# Side-chain changes in a minibinder against a Pseudomonas antitoxin

The target is the antitoxin subunit of a Pseudomonas toxin-antitoxin system, or possibly one domain of it. Its binding site combines a helix and loop near the amino terminus with several helices and loops near the carboxyl terminus.

Target sequence: MSAKKKDDVADEAVKDAGRFTSAQMRQLEAAVKISGRKKPAVTTTATDHPPRMVAILLSGNVGDDRMEIYRAVRNGFPLQSVLNMIENSEVYKQRGVLSKIVGASDRTLARRLKTPNEILTSEQSTRALNYAEVLEKATEVLGSRELAEQWMVKPARGLDGEIPIDLISNSVGYELVTDFLTRIEYGVY

The binder is a three-helix protein of 91 residues, starting from this sequence: SDEERERHREFLRKFQALIQEYIELVKEYLRAKAAGEDVDDVDERFMIKSAHIYKKLKRLEAGAATEEEKQQVRDFLRVMEEVNLSLLESN

Backbone model:
């Protein structure tokens, strides 16, 4: 339905007290200009939910069934599944997340990439799940994948100046990051 | 009906309050940066406060009575994302 077809008397009886206005838009545009930034060249597609990272990793729609996720990790994922997940995050590609998940040098990883159907260990699969879950949670909490990725690579005062993406491969670090995101999500009231 | 109009007015009051809260957050961010406060601290405070406003907007969207109201919230959420990304990409 276009706004033109529905701009009858009820819409024109506006309601200016509560509508997002051109004046408010200009205030925000002016703020962006003052910061010295051009509008980002990256396409912002915040209108749709990004694919769930856990679903990408598990090659399907597993929902929120924690027992099914546990079994997948116990059995281990193919390396290809981790590659699919990482391909869906520019930051995870750029920050060497694959080597952190596999726990291997770049040389060893290059050899493993020749056989991507080989199954990862349960420990490697758990690390992959940690990365998928943190990015998925951060996306939900911060409002978009792009914002979550920016947060992931900046020092966080709430994490003692640590950079969130650096904490995830360790089980304690994973808990610190997810606890911080939970505090952001639920600590406002 | 009178009930529909009152619900719509209440939606608009809540939506406008959240829009204004965000505009004030952006102004505070710019003042802090101009005052030379630490960039990582200023960016983090902005992200956290923006996340709170985002959550309130999602609740408003979910509770809105009409698809037109829901779409107004979604349109503003797109604006917020673009502004957030522009501000936070400053180094």
């Amino acid at each position: 339905m276009s706004a033109k077809k529905k701009d009858d008397v009820a819409d024109e009886a506006v309601k200016d007290a509560g509508r997002f206005t051109s004046a408010q838009m200009r205030q925000l545009e002016a703020a962006v200009k003052i910061s010295g930034r051009k509008k980002p060249a990256v396409t912002t597609t915040a209108t749709d939910h990004p694919p769930r990272m856990v679903a990408i990793l598990l090659s399907g729609n597993v929902g929120d069934d924690r027992m099914e996720i546990y079994r997948a990790v116990r059995n281990g994922f193919p390396l290809q599944s981790v590659l699919n997940m990482i391909e869906n995050s520019e930051v995870y590609k750029q920050r060497g997340v694959l080597s952190k998940i596999v726990g291997a040098s770049d040389r060893t990883l290059a050899r493993r990439l020749k056989t991507p159907n080989e199954i990862l260990t349960s420990e490697q699969s758990t690390r992959a799940l940690n990365y998928a879950e943190v990015l998925e949670k951060a996306t939900e909490v911060l409002g978009s994948r792009e914002l979550a990725e920016q947060w992931m690579v900046k020092p966080a005062r709430g994490l003692d100046g640590e950079i969130p993406i650096d904490l995830i491969s360790n089980s304690v670090g994973y808990e610190l990051v997810t606890d911080f995101l939970t505090r952001i999500e639920y600590g406002v009231y | 009906s009178d009930e529909e109009r009152e619900r719509h007015r209440e939606f608009l009051r809540k939506f406008q309050a959240l829009i204004q809260e965000y505009i004030e957050l952006v102004k505070e961010y710019l003042r802090a940066k101009a005052a030379g406060e630490d960039v990582d601290d200023v960016d983090e405070r902005f992200m956290i406060k923006s996340a709170h406003i985002y959550k309130k907007l999602k609740r408003l969207e979910a509770g809105a009575a009409t698809e037109e109201e829901k779409q107004q919230v979604r349109d503003f959420l797109r604006v917020m994302e673009e502004v957030n990304l522009s501000l936070l990409e400053s180094n």

All structures and binding effects described here are computed, not measured.

In the starting model, binder helices 1 and 3 meet the target's Phe20, Leu28 and their neighbours. Helix 3 also reaches the target's Leu147, while helix 2 lies against its Trp151, Arg157 and Ile184. Each trial makes a change to the working design, the highest-ranking binder so far, and is compared with it.

## Leucine in place of His8

Leucine in place of His8, in binder helix 1, is predicted to be tolerated. The histidine has no stable partner, whereas leucine rests against the target's Val14 in a shifted pose. This new hydrophobic contact brings no clear advantage, and the working design keeps histidine.

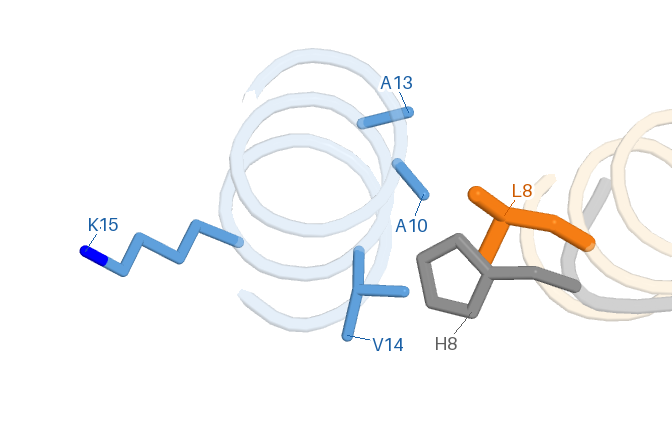
Leucine (orange) in place of binder His8 (gray), with the target's Ala10, Ala13, Val14 and Lys15 in blue. These views use one predicted model apiece and draw its polar contacts as dashes; the text counts only contacts that most of the models share.

## Lysine in place of Arg59

With lysine in place of Arg59, in helix 2, the binder ranks about the same. Both side chains are positive and neither engages the target consistently, which probably explains the indifference. Arginine stays.

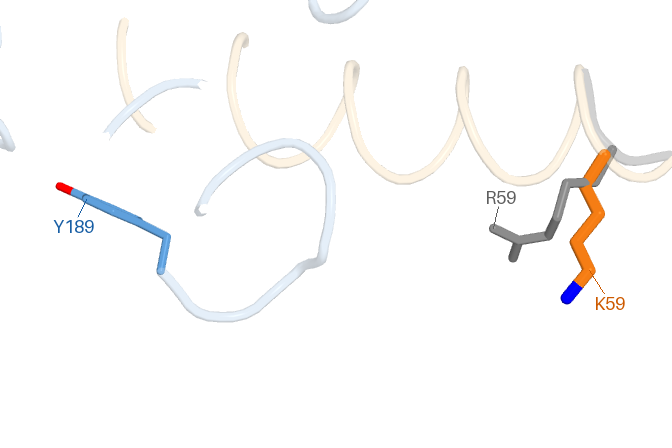
Lysine in place of binder Arg59, with the target's Tyr189.

## Asparagine in place of Glu89

Predicted affinity is essentially unchanged by asparagine in place of Glu89, in binder helix 3. Glutamate only grazes the target's Arg37 and Gln150, and asparagine is just as loosely associated with its Lys38, Pro40 and Gln150. The charge appears dispensable at this edge, and the change is not adopted.

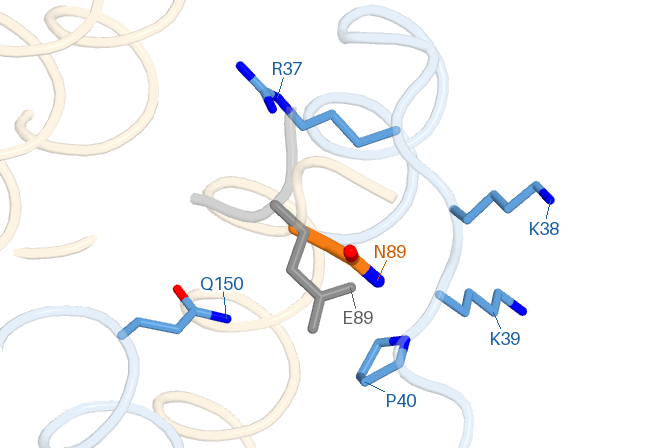
Asparagine in place of binder Glu89, with the target's Arg37, Lys38, Pro40 and Gln150.

## Asparagine in place of Phe76

Asparagine in place of Phe76, in binder helix 3, is predicted to be damaging. Phenylalanine lies against the target's Phe20. Asparagine instead hydrogen-bonds to the target's Ser22 and touches its Met25, and the binder moves. A small polar amide seems to be poor compensation for the contact between two aromatic rings, so Phe76 remains.

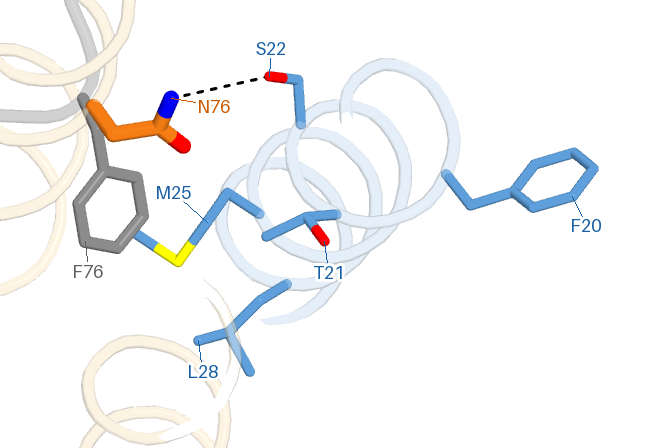
Asparagine in place of binder Phe76, with the target's Phe20, Ser22 and Met25.

## Lysine in place of Leu30

Lysine in place of Leu30, in binder helix 1, leaves the ranking much as it was. Both residues contact the target's Ala31, suggesting that the hydrocarbon stem of lysine can stand in for leucine. Added contacts elsewhere, including binder Met47 with target Lys154, bring no evident gain, and leucine is retained.

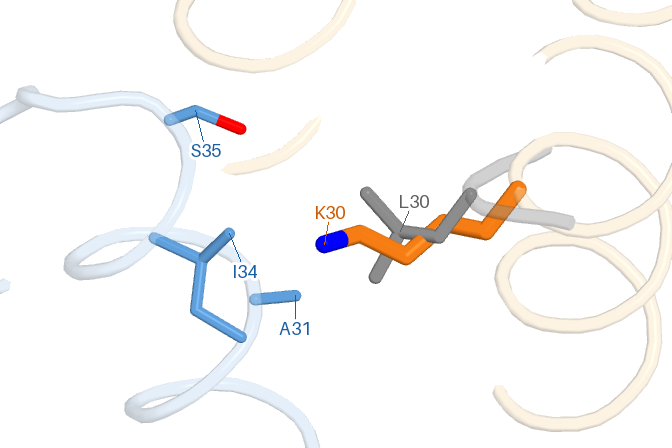
Lysine in place of binder Leu30, with the target's Ala31, Ile34 and Ser35.

## Phenylalanine in place of Ala51

The binder ranks far lower with phenylalanine in place of Ala51, in helix 2. The alanine methyl group sits against the target's Val141, but the variant cannot be placed on the target with confidence. A plausible inference is that the helix approaches too closely here to leave room for a ring. The change is discarded.

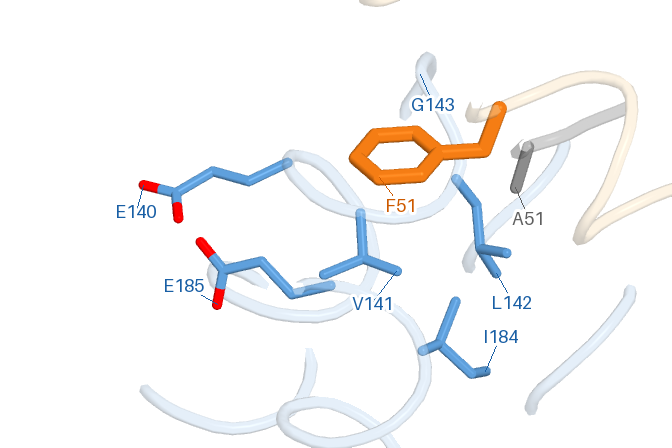
Phenylalanine in place of binder Ala51, with the target's Val141, Leu142, Ile184 and Glu185.

## Isoleucine in place of Phe76

Predicted affinity is lower with isoleucine in place of the binder's Phe76. The pose shifts, and isoleucine meets the target's Leu28 instead of its Phe20. Since a polar and an aliphatic replacement both lose that partner, the reach and flat shape of the ring probably matter beyond hydrophobicity alone. The working design keeps phenylalanine.

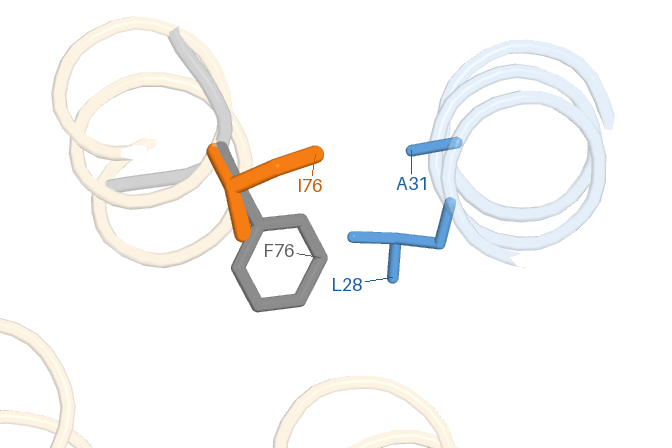
Isoleucine in place of binder Phe76, with the old binder laid onto the new pose beside the target's Leu28 and Ala31.

## Aspartate in place of Glu89

Aspartate in place of the binder's Glu89 is predicted to be tolerated. The shorter acid only brushes the target's Gln150 and Lys154, again marking this position as peripheral. A salt bridge between binder Asp41 and target Arg157 disappears at no apparent cost. Glutamate stays.

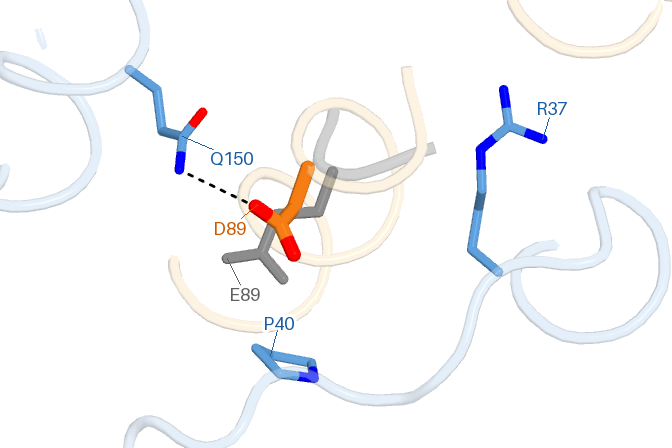
Aspartate in place of binder Glu89, with the target's Arg37, Pro40 and Gln150.

## Asparagine in place of Asp40

Asparagine in place of Asp40, in binder helix 2, makes little difference to predicted affinity. Contact with the target's Pro155 loosens, while binder Gln20 gains a hydrogen bond to target Gln24. Proline offers no charge for aspartate to pair with, which may be why a neutral amide serves equally well. The change is not carried forward.

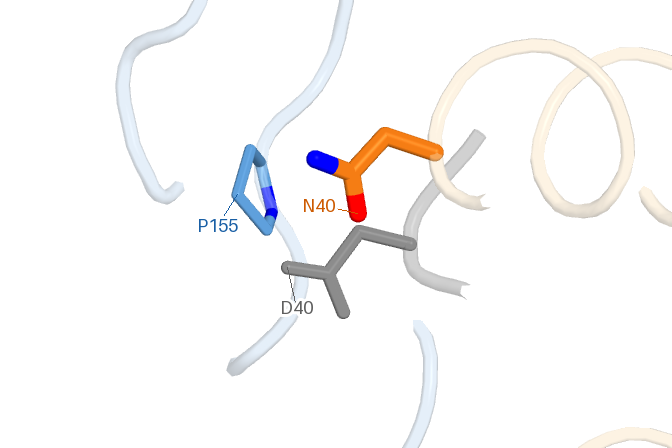
Asparagine in place of binder Asp40, with the target's Pro155.

## Serine in place of Glu44

Serine in place of Glu44, in binder helix 2, is predicted to be advantageous. Glutamate lies against the target's Ala156 and Arg157 and hydrogen-bonds to the backbone of its Arg157 and Gly158. Serine scarcely reaches Arg157 in this model, although binder Arg9 gains contact with target Val14.

The local contacts do not explain the gain. One possibility is that holding a long, charged side chain against this loop costs more in lost hydration and mobility than its hydrogen bonds return. Ser44 enters the working design.

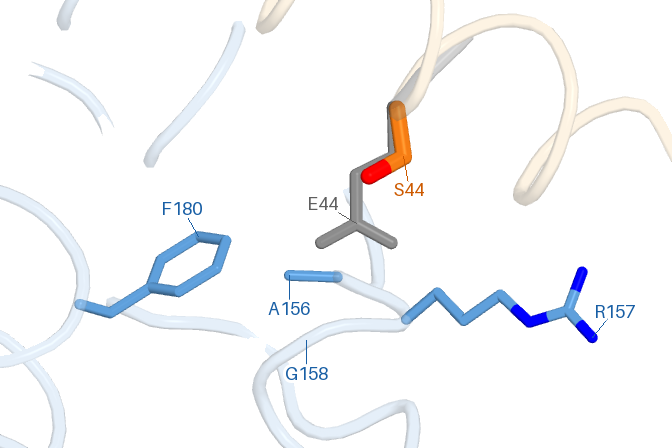
Serine in place of binder Glu44, with the target's Ala156, Arg157, Gly158 and Phe180.

## Histidine in place of Lys55

With histidine in place of Lys55, in helix 2, the binder ranks lower than the working design carrying Ser44. Lysine lies along the target's Glu185 and hydrogen-bonds to its backbone. Histidine still touches Glu185 but bonds to the backbone of target Val141 instead, and the backbone of binder Leu88 loses its hydrogen bond to target Lys154. The shorter, largely neutral side chain apparently cannot reproduce the reach of lysine, which is kept.

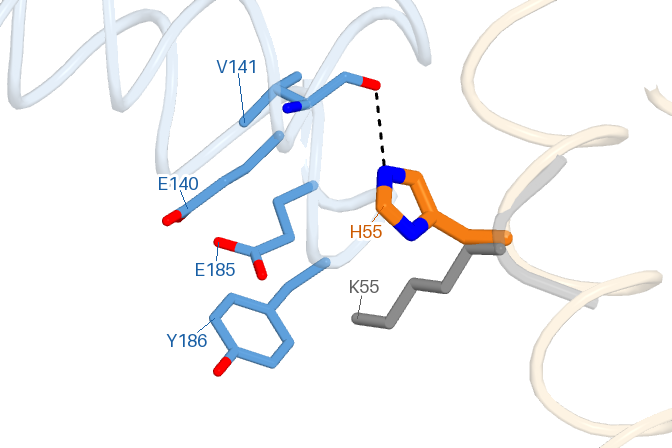
Histidine in place of binder Lys55, with the target's Glu140, Val141, Glu185 and Tyr186.

## Arginine in place of Leu85

Arginine in place of Leu85, in binder helix 3, is predicted to be severely damaging. Leucine nestles against the target's Glu146 and Leu147, whereas the variant yields no reliable arrangement of the complex. Although the nearby glutamate might seem to invite a positive charge, nonpolar packing is probably what this position supplies. Leucine remains.

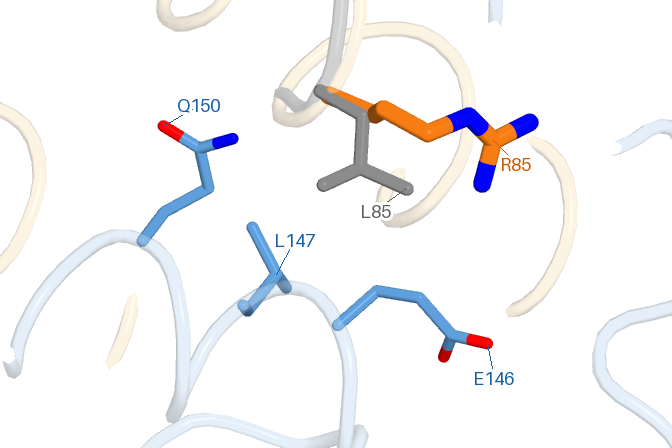
Arginine in place of binder Leu85, laid onto the earlier design's pose, with the target's Glu146, Leu147 and Gln150.

## Tyrosine in place of Lys55

Predicted affinity is far lower with tyrosine in place of the binder's Lys55. The modelled complex is too uncertain to show what replaces the hydrogen bond to the backbone of target Glu185. Both rings tried here fare worse than lysine, suggesting a need for a slender, flexible donor, perhaps also a positive one. The change is rejected.

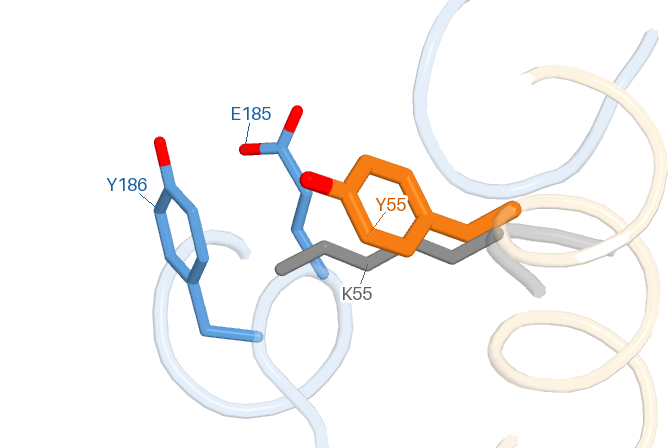
Tyrosine in place of binder Lys55, with the target's Glu185 and Tyr186.

## Tyrosine in place of Arg9

The binder ranks lower with tyrosine in place of Arg9, in helix 1. Arginine forms a salt bridge with the target's Asp11 and leans on its Val14. Tyrosine preserves only the Val14 contact, so the lost charge pair is the likeliest cause. Arginine is retained.

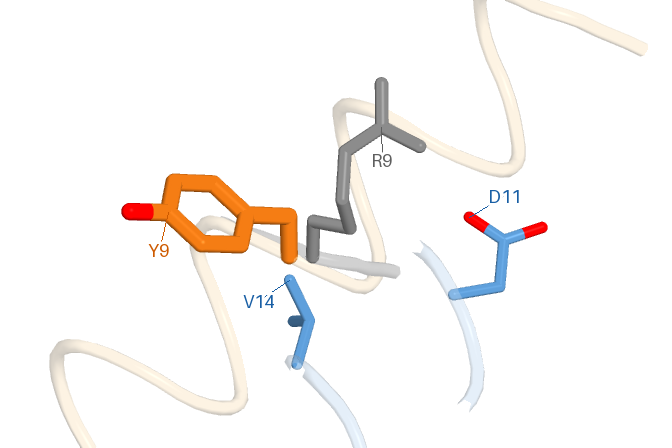
Tyrosine in place of binder Arg9, with the target's Asp11 and Val14.

## Phenylalanine in place of Tyr54

Phenylalanine in place of Tyr54, in binder helix 2, is predicted to be tolerated. Either ring covers the target's Gly143, where the absence of a side chain allows a close approach, so the hydroxyl seems unnecessary. The pose shifts and binder Arg9 and Val79 lose their respective packing with target Val14 and Met25, without a clear penalty. Tyrosine stays.

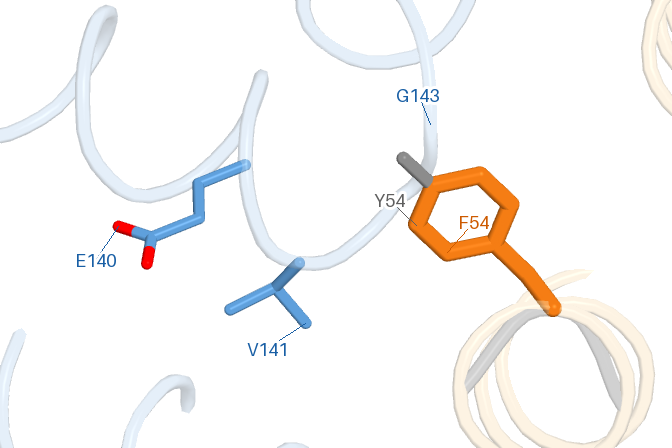
Phenylalanine in place of binder Tyr54, with the old binder laid onto the new pose beside the target's Glu140, Val141 and Gly143.

## Tyrosine in place of Met80

Predicted affinity is higher with tyrosine in place of Met80, in binder helix 3. Methionine makes no lasting contact, while tyrosine lightly touches the target's Leu142 and Leu147, and the neighbouring binder Glu81 now also rests on Leu147. The larger, stiffer side chain may help fill space beside these leucines, though such faint contacts make that reading tentative. Tyr80 joins Ser44 in the working design.

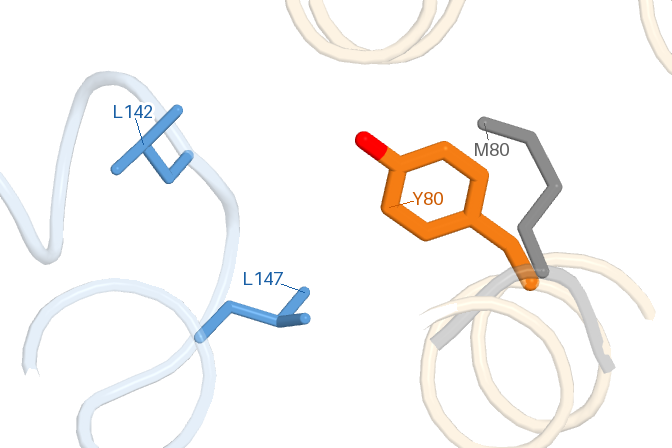
Tyrosine in place of binder Met80, with the target's Leu142 and Leu147.

## Isoleucine in place of Val83

Isoleucine in place of Val83, in binder helix 3, ranks about level with the updated working design. Valine contacts the target's Leu28 and Val32, but isoleucine keeps only Leu28. The binder shifts, bringing its His8 to target Ala13 and its Ile23 to target Gln27, which may offset the loss. Valine is kept.

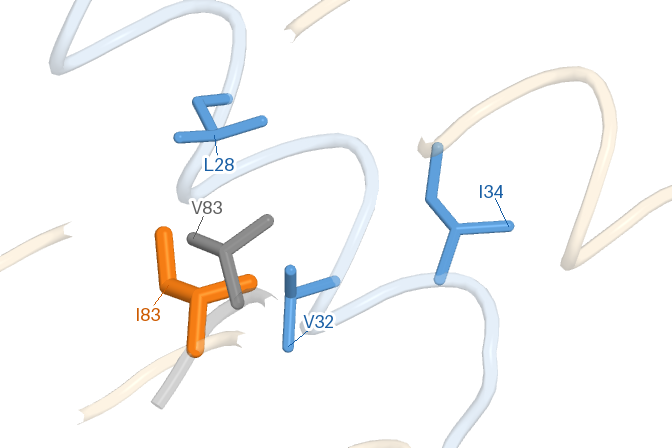
Isoleucine in place of binder Val83, with the target's Leu28, Val32 and Ile34.

## Alanine in place of Glu82

Alanine in place of Glu82, in binder helix 3, is predicted to be neutral. Although the glutamate pairs with the target's Lys39 in the starting model, it has no consistent partner in the working design, so removing it probably sacrifices little. Alanine meets the target's Pro40 in a shifted pose, and target Arg37 gains a hydrogen bond from binder Tyr29 but also comes near the like charge of binder Lys33. The change is not adopted.

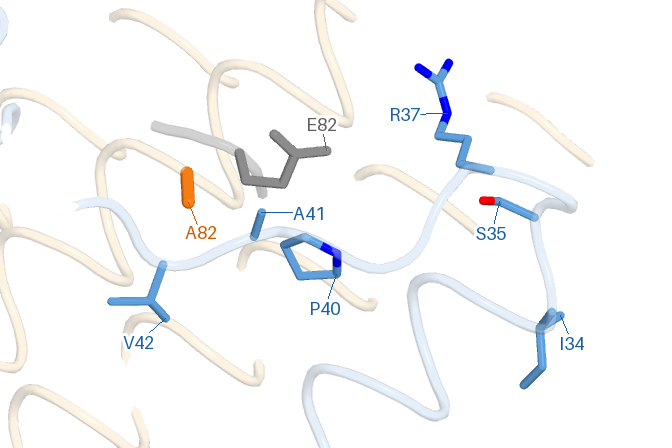
Alanine in place of binder Glu82, with the target's Ser35, Arg37, Pro40 and their neighbours.

## The design with serine in place of Glu44 and tyrosine in place of Met80

The best design overall carries these two changes and has this sequence: SDEERERHREFLRKFQALIQEYIELVKEYLRAKAAGEDVDDVDSRFMIKSAHIYKKLKRLEAGAATEEEKQQVRDFLRVYEEVNLSLLESN

It ranks far higher than the starting design, and its interface is predicted with confidence. In this model, binder Ser44 hydrogen-bonds to the backbone of target Arg157, so the short side chain can still engage that loop.

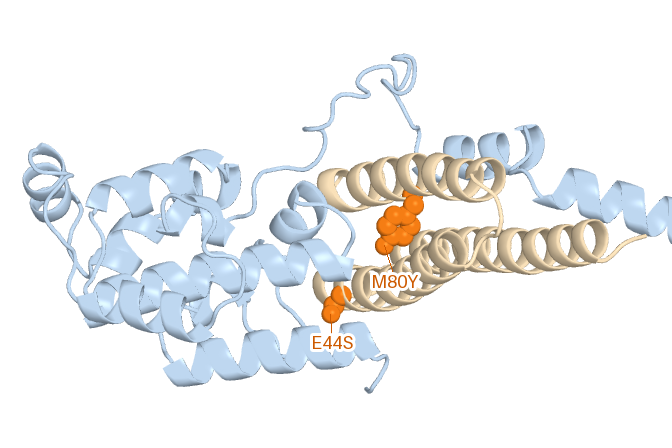
The whole final complex, with the target in pale blue, the binder in pale orange and the binder's Ser44 and Tyr80 side chains as orange spheres.

## What the target asks of a binder

The predictions favor nonpolar packing on both parts of the site. Toward the target's amino terminus, they favor an aromatic ring at binder position 76 against target Phe20, with valine or isoleucine at position 83 against target Leu28. Arginine is preferred to tyrosine at binder position 9, although its contacts do not persist in the final model.

Toward the carboxyl terminus, they favor leucine at binder position 85 and tyrosine at 80, both near target Leu147. Binder helix 2 fares best with serine at 44 beside the target's Arg157 loop, a small residue at 51, either tested ring at 54, and lysine at 55 reaching the backbone of target Glu185. Binder Met47, Ile48 and His52 also line this face, but their preferences are untested.

The changes tried at binder positions 8, 30, 40, 59, 82 and 89 hardly alter predicted affinity, even when they add contacts. What the predictions argue against is removing the ring at binder position 76, placing a ring at 9 or 55, adding aromatic bulk at 51, or putting a long, charged side chain at 85.